User: The target is the reactive intermediate/imine deaminase from Pseudomonas.

Target sequence: MAGNQTGAIQLISTANAAAPGGHYAQAVVHQGVLYVSGQLPIRADGVHSADQSFEVQAAIALDNLVAILGAAGRSTRDLLKVTVYVAGIEHWPAFDQIYARYLGEHRPARAVVPVPALHHGYLIEIEAMALATG

Starting minibinder sequence: SKKEELEEELEDIKEIKSAFFEIALDIFRKIDDIRDKMLKLVKSGEDKAEVRKAKKKLVKSVSDASYVIFKGFDDMIDELKRLIEEQ

This is the structural model for those sequences.
Amino acid sequence: MAGNQTGAIQLISTANAAAPGGHYAQAVVHQGVLYVSGQLPIRADGVHSADQSFEVQAAIALDNLVAILGAAGRSTRDLLKVTVYVAGIEHWPAFDQIYARYLGEHRPARAVVPVPALHHGYLIEIEAMALATG
Amino acid sequence: SKKEELEEELEDIKEIKSAFFEIALDIFRKIDDIRDKMLKLVKSGEDKAEVRKAKKKLVKSVSDASYVIFKGFDDMIDELKRLIEEQ
């Protein structure tokens, strides 16, 4: 039958972002909201970057987010909430500049949360929610 | 008009800032690549530790300098927006 009902949970998947490393989807869509799983700075080809500079890691994590948004037909202009986990509060100023470059004039709700450690020794992880159709 | 001229300058400074951002990010990528290549060439753990330390110091210097420069762009952009609103 054409068109599923709006109550279904749609999974989002793209090869242009890092594949899930566990039992989760890259993102899900339900009732007009896209929920993006935490993005570590793992390249789309599966290469880890935990030994790279914070600025490079932040760019990779944001690129994964952008690719997942794109797979859902969305862009950063559709972001509603972004939660950023950083391993070291000293990274906040560099993150803020890089983040602003990706978001341009759009200012979604945001939290930047310092944490003691992230998986694989990463310096940053980003999760988000966005508008979606369907 | 003065407003139109200010709006043109605002777009020009935004374009310059964007170009600088791309250069800065590429510099970080190149420093990381150089570190990786050096780690493959040096043999002792002590030499590897010195390579990592030197890379960390250089990255911090570039990061600190980039932050100051971006703040300068942002301050000028904010002032231009204020002047445009006054027109």
């Amino acid at each position: 039958m054409a068109g599923n009902q709006t109550g279904a949970i749609q999974l989002i998947s793209t090869a242009n972002a890092a594949a899930p490393g566990g039992h989760y989807a890259q993102a899900v869509v339900h009732q007009g909201v896209l929920y993006v799983s935490g993005q570590l700075p793992i390249r789309a080809d599966g290469v880890h970057s935990a030994d790279q500079s914070f600025e490079v890691q932040a760019a990779i994590a944001l690129d994964n987010l952008v690719a997942i948004l794109g797979a859902a037909g969305r862009s950063t202009r559709d972001l509603l909430k972004v939660t950023v986990y950083v391993a070291g509060i000293e990274h906040w100023p560099a993150f803020d500049q890089i983040y602003a470059r990706y978001l341009g004039e759009h200012r979604p709700a945001r939290a930047v949360v310092p944490v003691p450690a992230l998986h694989h020794g990463y310096l940053i992880e980003i999760e988000a929610m966005a508008l979606a159709t369907g | 008009s003065k407003k139109e001229e200010l709006e043109e300058e605002l777009e020009d400074i935004k374009e310059i800032k964007s170009a600088f951002f791309e250069i800065a990010l590429d510099i970080f990528r190149k420093i990381d690549d150089i570190r990786d290549k050096m780690l493959k060439l040096v043999k002792s753990g002590e030499d590897k530790a010195e390579v990592r330390k030197a890379k960390k110091k250089l990255v911090k210097s570039v990061s600190d300098a980039s932050y100051v420069i971006f703040k300068g762009f942002d301050d000028m952009i904010d002032e231009l927006k204020r002047l445009i609103e006054e027109q």

Reply: All structures and binding effects discussed here are computed predictions, and none has been measured.

User: What happens with the binder edits E22D and R35K?

Reply: Together they are expected to enhance affinity greatly, and this variant becomes the current lead. The starting design has no reliable placement on the target. Now, on the binder's first helix, D22 forms a salt bridge with target R101, while K35 forms one with target D51 and hydrogen-bonds to its backbone. Both edits keep the charge and shorten the side chain, so reach may matter, though their contributions cannot be separated.

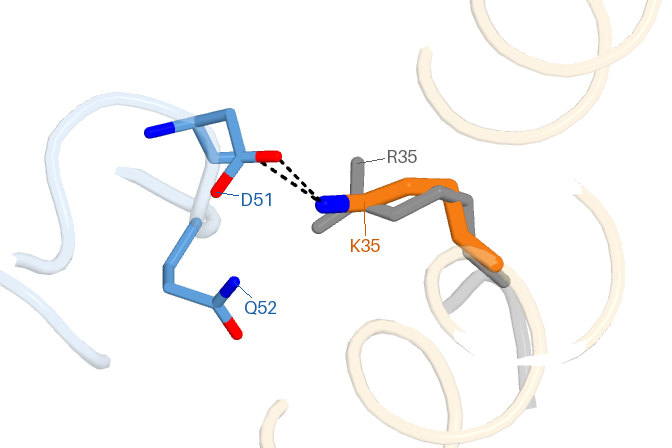
R35K is shown near target D51 and Q52, with the old side chain gray, the new one orange and target residues blue. Each close-up shows one of several predicted models, with close polar atoms joined by dashes; the discussion ignores those that don't recur across predictions.

User: What about K55R, on the binder's second helix?

Reply: This edit is expected to reduce affinity, so the current lead stays. Arginine keeps lysine's hydrogen bond to the backbone of target D51, but binder D32 no longer rests against target S53. The bulkier group may disturb the neighboring fit in this setting.

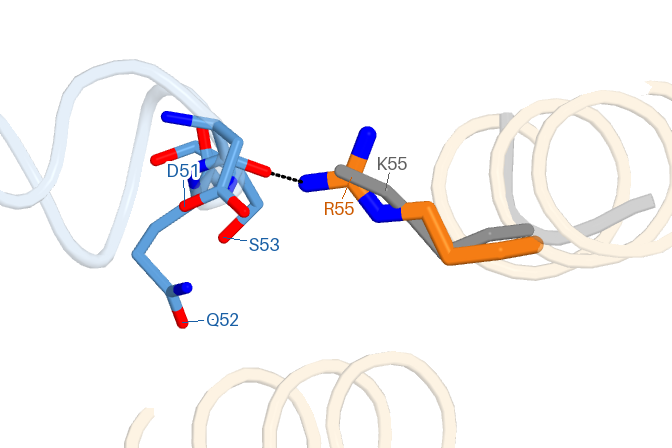
K55R is shown beside target D51, Q52 and S53.

User: And K55R together with E50K and F70L?

Reply: Reduced affinity is again expected, and the edits are dropped. Binder position 50 makes no lasting contact with either side chain, R55 keeps the bond to target D51, and L70 lies against target Q97 as F70 does. Binder L25 and F28 gain contact with target E55 and S53, respectively. However, binder D32 loses its hydrogen bond and packing with S53, and binder D36 loses its hydrogen bond to target Q52. Those losses along the target loop may outweigh the gains.

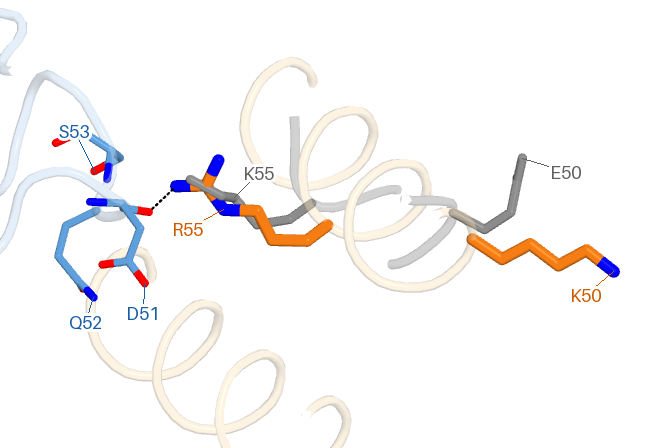
K55R and E50K appear with target D51, Q52 and S53.

User: How do F28T, K35D and S63N fare?

Reply: They are expected to reduce affinity sharply, and the binder can no longer be placed reliably. In the current lead, which stays, binder F28 leans on target E55, binder S63 hydrogen-bonds to it, and binder K35 pairs with target D51. Threonine offers less packing surface, asparagine changes the bond's reach, and aspartate would put negative charge near D51. Any of these could contribute.

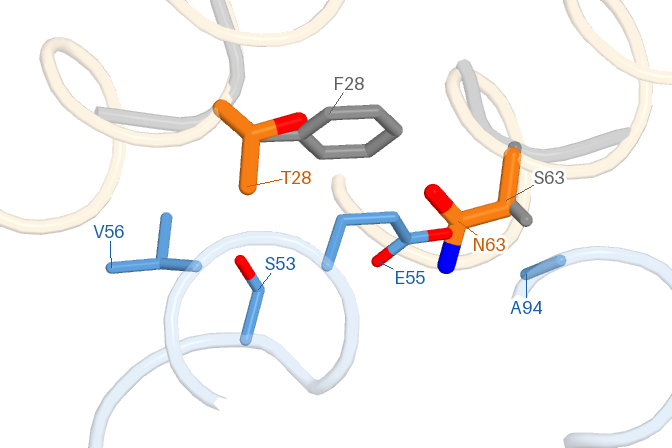
S63N and F28T are overlaid on the earlier design's pose, with target S53, E55, V56 and A94.

User: What do D32I and D74S do?

Reply: The pair is expected to reduce affinity greatly, leaves the binding mode uncertain, and is not kept. Binder D32 normally nestles against target Q52 and S53, hydrogen-bonding to the serine's side chain and backbone, which isoleucine cannot do. Serine at binder position 74 may also miss the hydrogen bond that aspartate makes to target Q97.

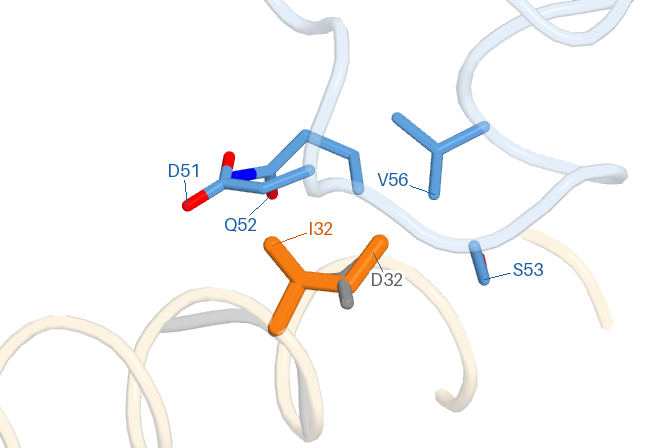
D32I is superimposed on the earlier design's pose, beside target D51, Q52, S53 and V56.

User: What about S18N?

Reply: It is expected to enhance affinity, giving a new current lead. Binder S18 hydrogen-bonds to target R101, whereas N18 rests against that arginine. The larger side chain may fit its surface better, although this exchange of contacts does not clearly explain the gain.

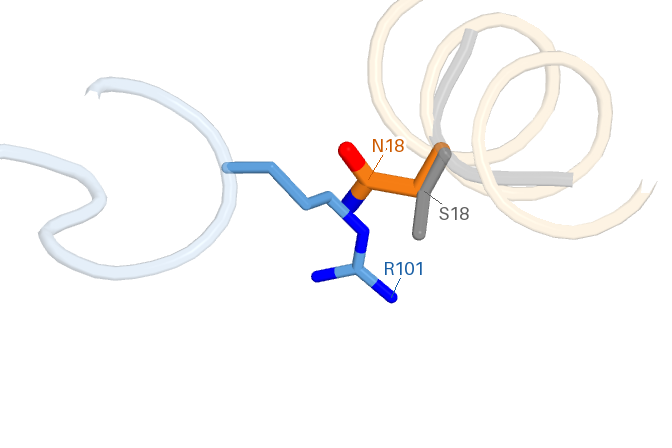
S18N is shown next to target R101.

User: How about D32Q with K55H?

Reply: A large reduction in affinity is expected, with no dependable binding arrangement, so the current lead holds. Glutamine is polar but lacks the charge and short reach with which binder D32 engages target S53. Histidine may be too short to replace the bond from binder K55 to the backbone of target D51. Both edits affect the same loop, and neither can be singled out.

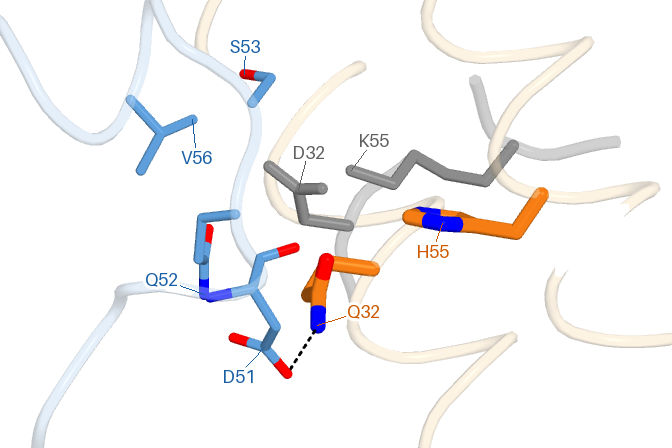
D32Q and K55H appear with target D51, Q52, S53 and V56.

User: What comes of N18S, V59T and D74E?

Reply: This variant is expected to reduce affinity substantially and is set aside. Binder S18 regains its hydrogen bond to target R101, and binder E74 preserves the one to target Q97. Binder V59 sits against target S53, but T59 only grazes S53 and E55. Hydrogen bonds from binder K17 to Q97 and from binder K55 to the backbone of target D51 also disappear. Undoing the favorable S18N plausibly adds to a looser fit at both ends of the site.

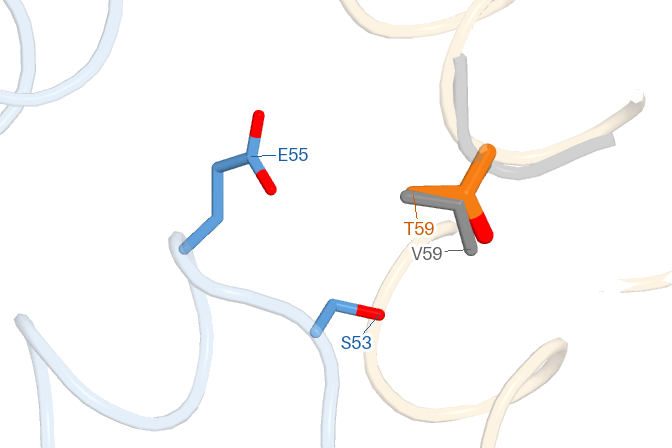
V59T is shown near target S53 and E55.

User: And L25K with S63M?

Reply: These edits are expected to reduce affinity steeply, with the binder's position left unresolved, and neither is retained. Binder L25 covers target A59, a small nonpolar residue that offers lysine's charge no partner. Methionine at binder position 63 cannot reproduce serine's hydrogen bond to target E55, and may crowd it.

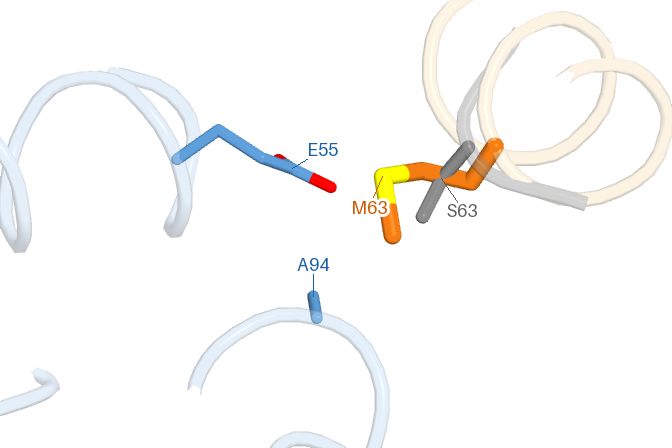
S63M is laid over the earlier design's pose, with target E55 and A94.

User: What is the effect of D22N and F28L?

Reply: Greatly reduced affinity is expected, and no convincing complex emerges, so the current lead is unchanged. Asparagine resembles binder D22 in shape but lacks the charge for its salt bridge with target R101. Leucine remains hydrophobic but loses the flat ring that binder F28 lays against target E55. Either loss, or both, could be responsible.

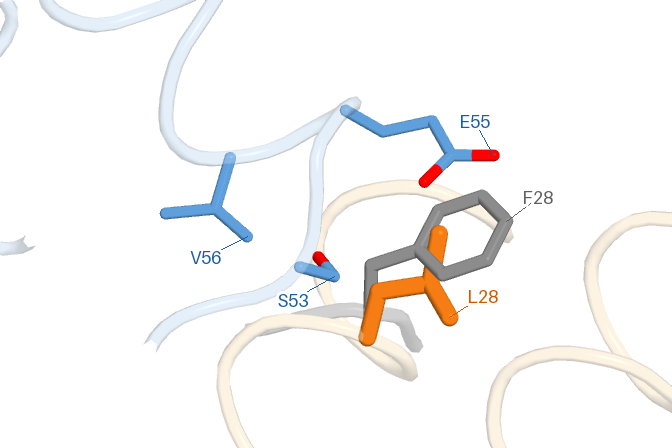
F28L is shown with target S53, E55 and V56.

User: How do R29Y and F70L perform?

Reply: They are expected to enhance affinity, and both pass into the current lead. Binder R29 only brushes target V56 and A59, while Y29 settles against V56. An aromatic ring plausibly suits this nonpolar patch better than a flexible, charged side chain. Binder L70 keeps the contact with target Q97, although binder K17 loses its hydrogen bond there.

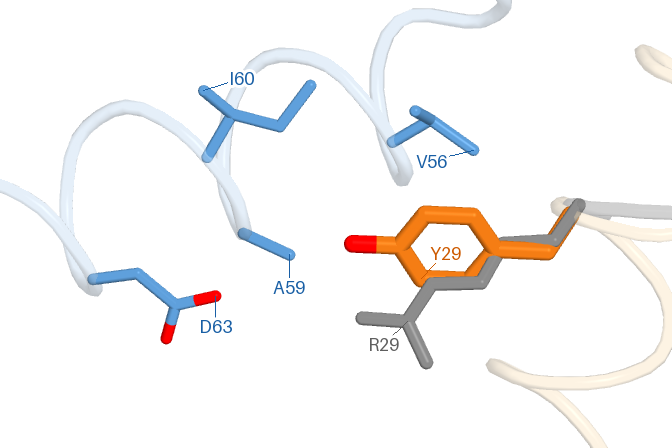
R29Y appears beside target V56, A59, I60 and D63.

User: What about F21Y?

Reply: The added hydroxyl is expected to reduce affinity, so F21 stays. Either ring at this binder position lies against target I98 and R101, and the contacts leave the difference unexplained. One possibility is that the hydroxyl is partly buried without a bonding partner.

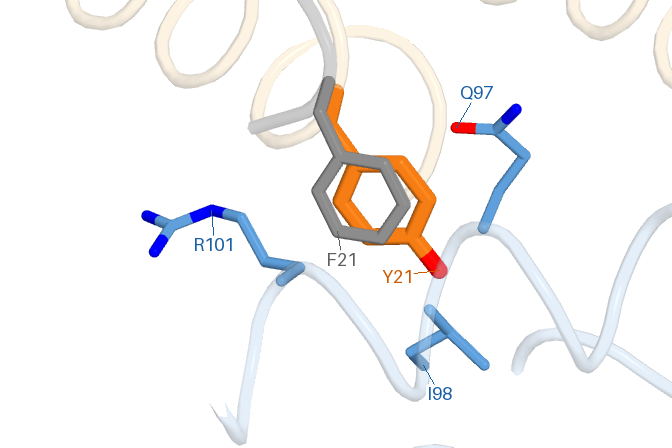
F21Y is shown with target Q97, I98 and R101.

User: What happens with K55R, V59T and V62L?

Reply: This combination is expected to enhance affinity and becomes the current lead. Binder R55 keeps the hydrogen bond to the backbone of target D51 and now also presses against target S53. Binder T59 maintains valine's contact with S53. Binder position 62 has no persistent target contact either way, so leucine may act through packing within the binder. K55R and V59T both appear in less favorable variants, which suggests their value depends on their neighbors.

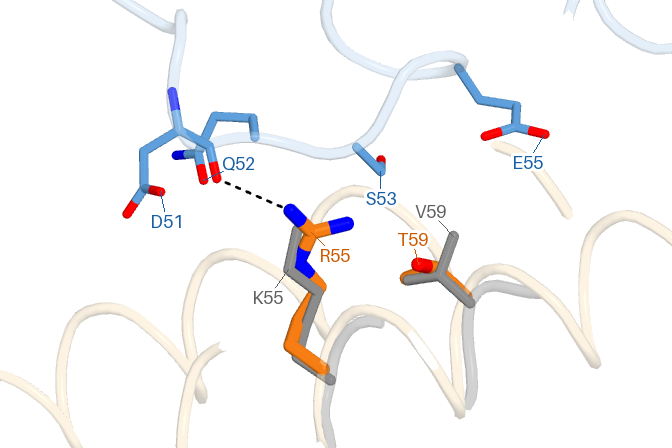
K55R and V59T appear with target D51, Q52, S53 and E55.

User: And L25Y with D32R?

Reply: Affinity is expected to be much reduced, and the binder loses any well-defined placement, so both edits are discarded. Tyrosine adds bulk where binder L25 fits against target E55 and A59. Arginine replaces binder D32, which accepts hydrogen bonds at target S53, with a long, positively charged donor.

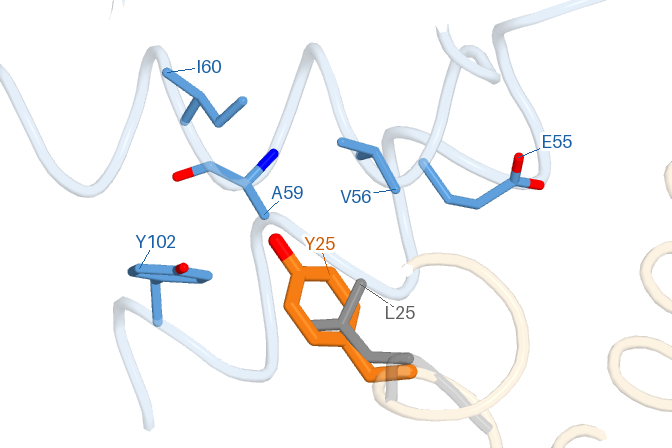
L25Y is overlaid on the earlier design's pose, with target E55, V56, A59, I60 and Y102.

User: What does L25Y do alone?

Reply: Alone it is expected to reduce affinity, though less severely, and L25 stays. Binder Y25 still meets target E55 but trades A59 for I98, perhaps because the ring cannot fit leucine's space. The milder result suggests that D32R accounts for the additional damage in the paired variant.

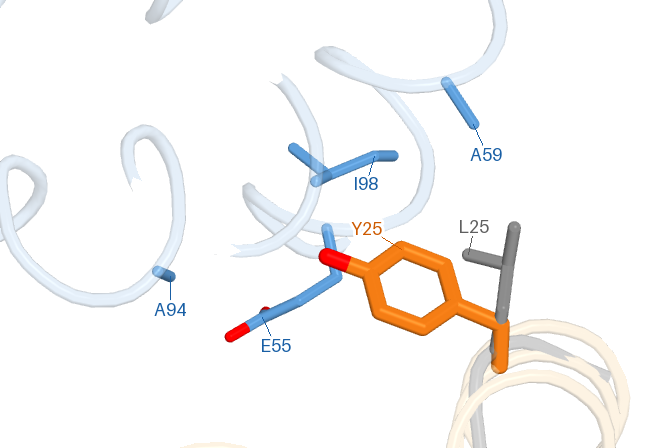
L25Y is shown with target E55, A59, A94 and I98.

User: How about L70F?

Reply: Affinity is expected to stay about the same, and the current lead keeps L70. Both side chains rest on target Q97, although with phenylalanine binder Y67 loses its contact there. This indifference suggests that R29Y supplies the earlier gain shared with F70L, though the surrounding sequence now differs.

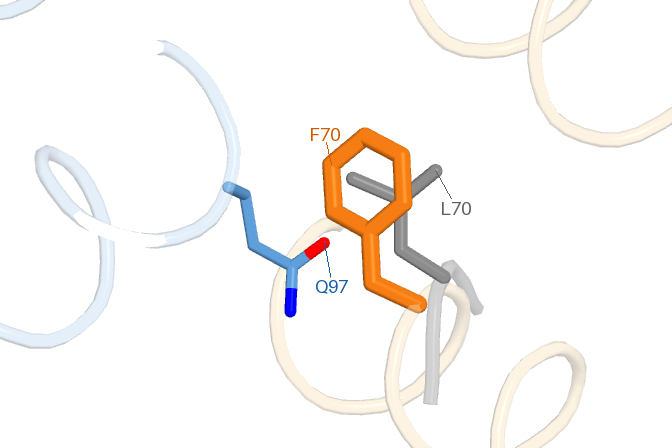
L70F is shown beside target Q97.

User: Which design is best overall, and what does this target want from a binder?

Reply: The current lead is best, carrying S18N, E22D, R29Y, R35K, K55R, V59T, V62L and F70L. It has a confidently modelled interface and is expected to enhance affinity greatly over the start.

Final sequence: SKKEELEEELEDIKEIKNAFFDIALDIFYKIDDIKDKMLKLVKSGEDKAEVRKARKKLTKSLSDASYVILKGFDDMIDELKRLIEEQ

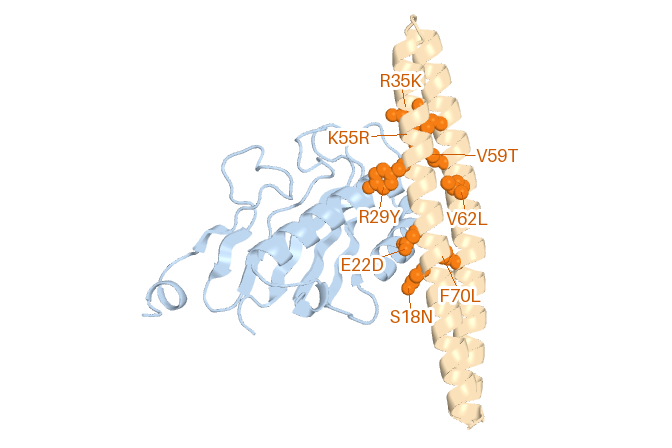
The whole final complex shows the target in pale blue and the binder in pale orange, with side chains that differ from the start as orange spheres.

The predictions favor polar anchors at both ends of a packed center. At one end, target R101 takes a negative charge from binder D22, with N18 alongside and F21 covering both R101 and target I98. At the other, the target's D51 to S53 loop takes positive charges from binder K35 and R52, hydrogen bonds from the short, acidic D32, and a backbone bond from R55, which is favored in company with T59 and L62.

Between them, the predictions favor binder L25 against target E55 and A59, aromatic F28 and Y29 against target E55 and V56, respectively, and a small hydrogen-bond donor, binder S63, toward E55. Binder Y67 covers target P93 and Q97, while position 70 accepts leucine or phenylalanine.

The clearest edits to avoid are tyrosine at binder positions 21 and 25. The predictions also disfavor replacing binder D32, removing D22's charge, reversing K35's, shrinking F28, enlarging S63 or charging position 25, although that evidence comes from variants with several edits at once.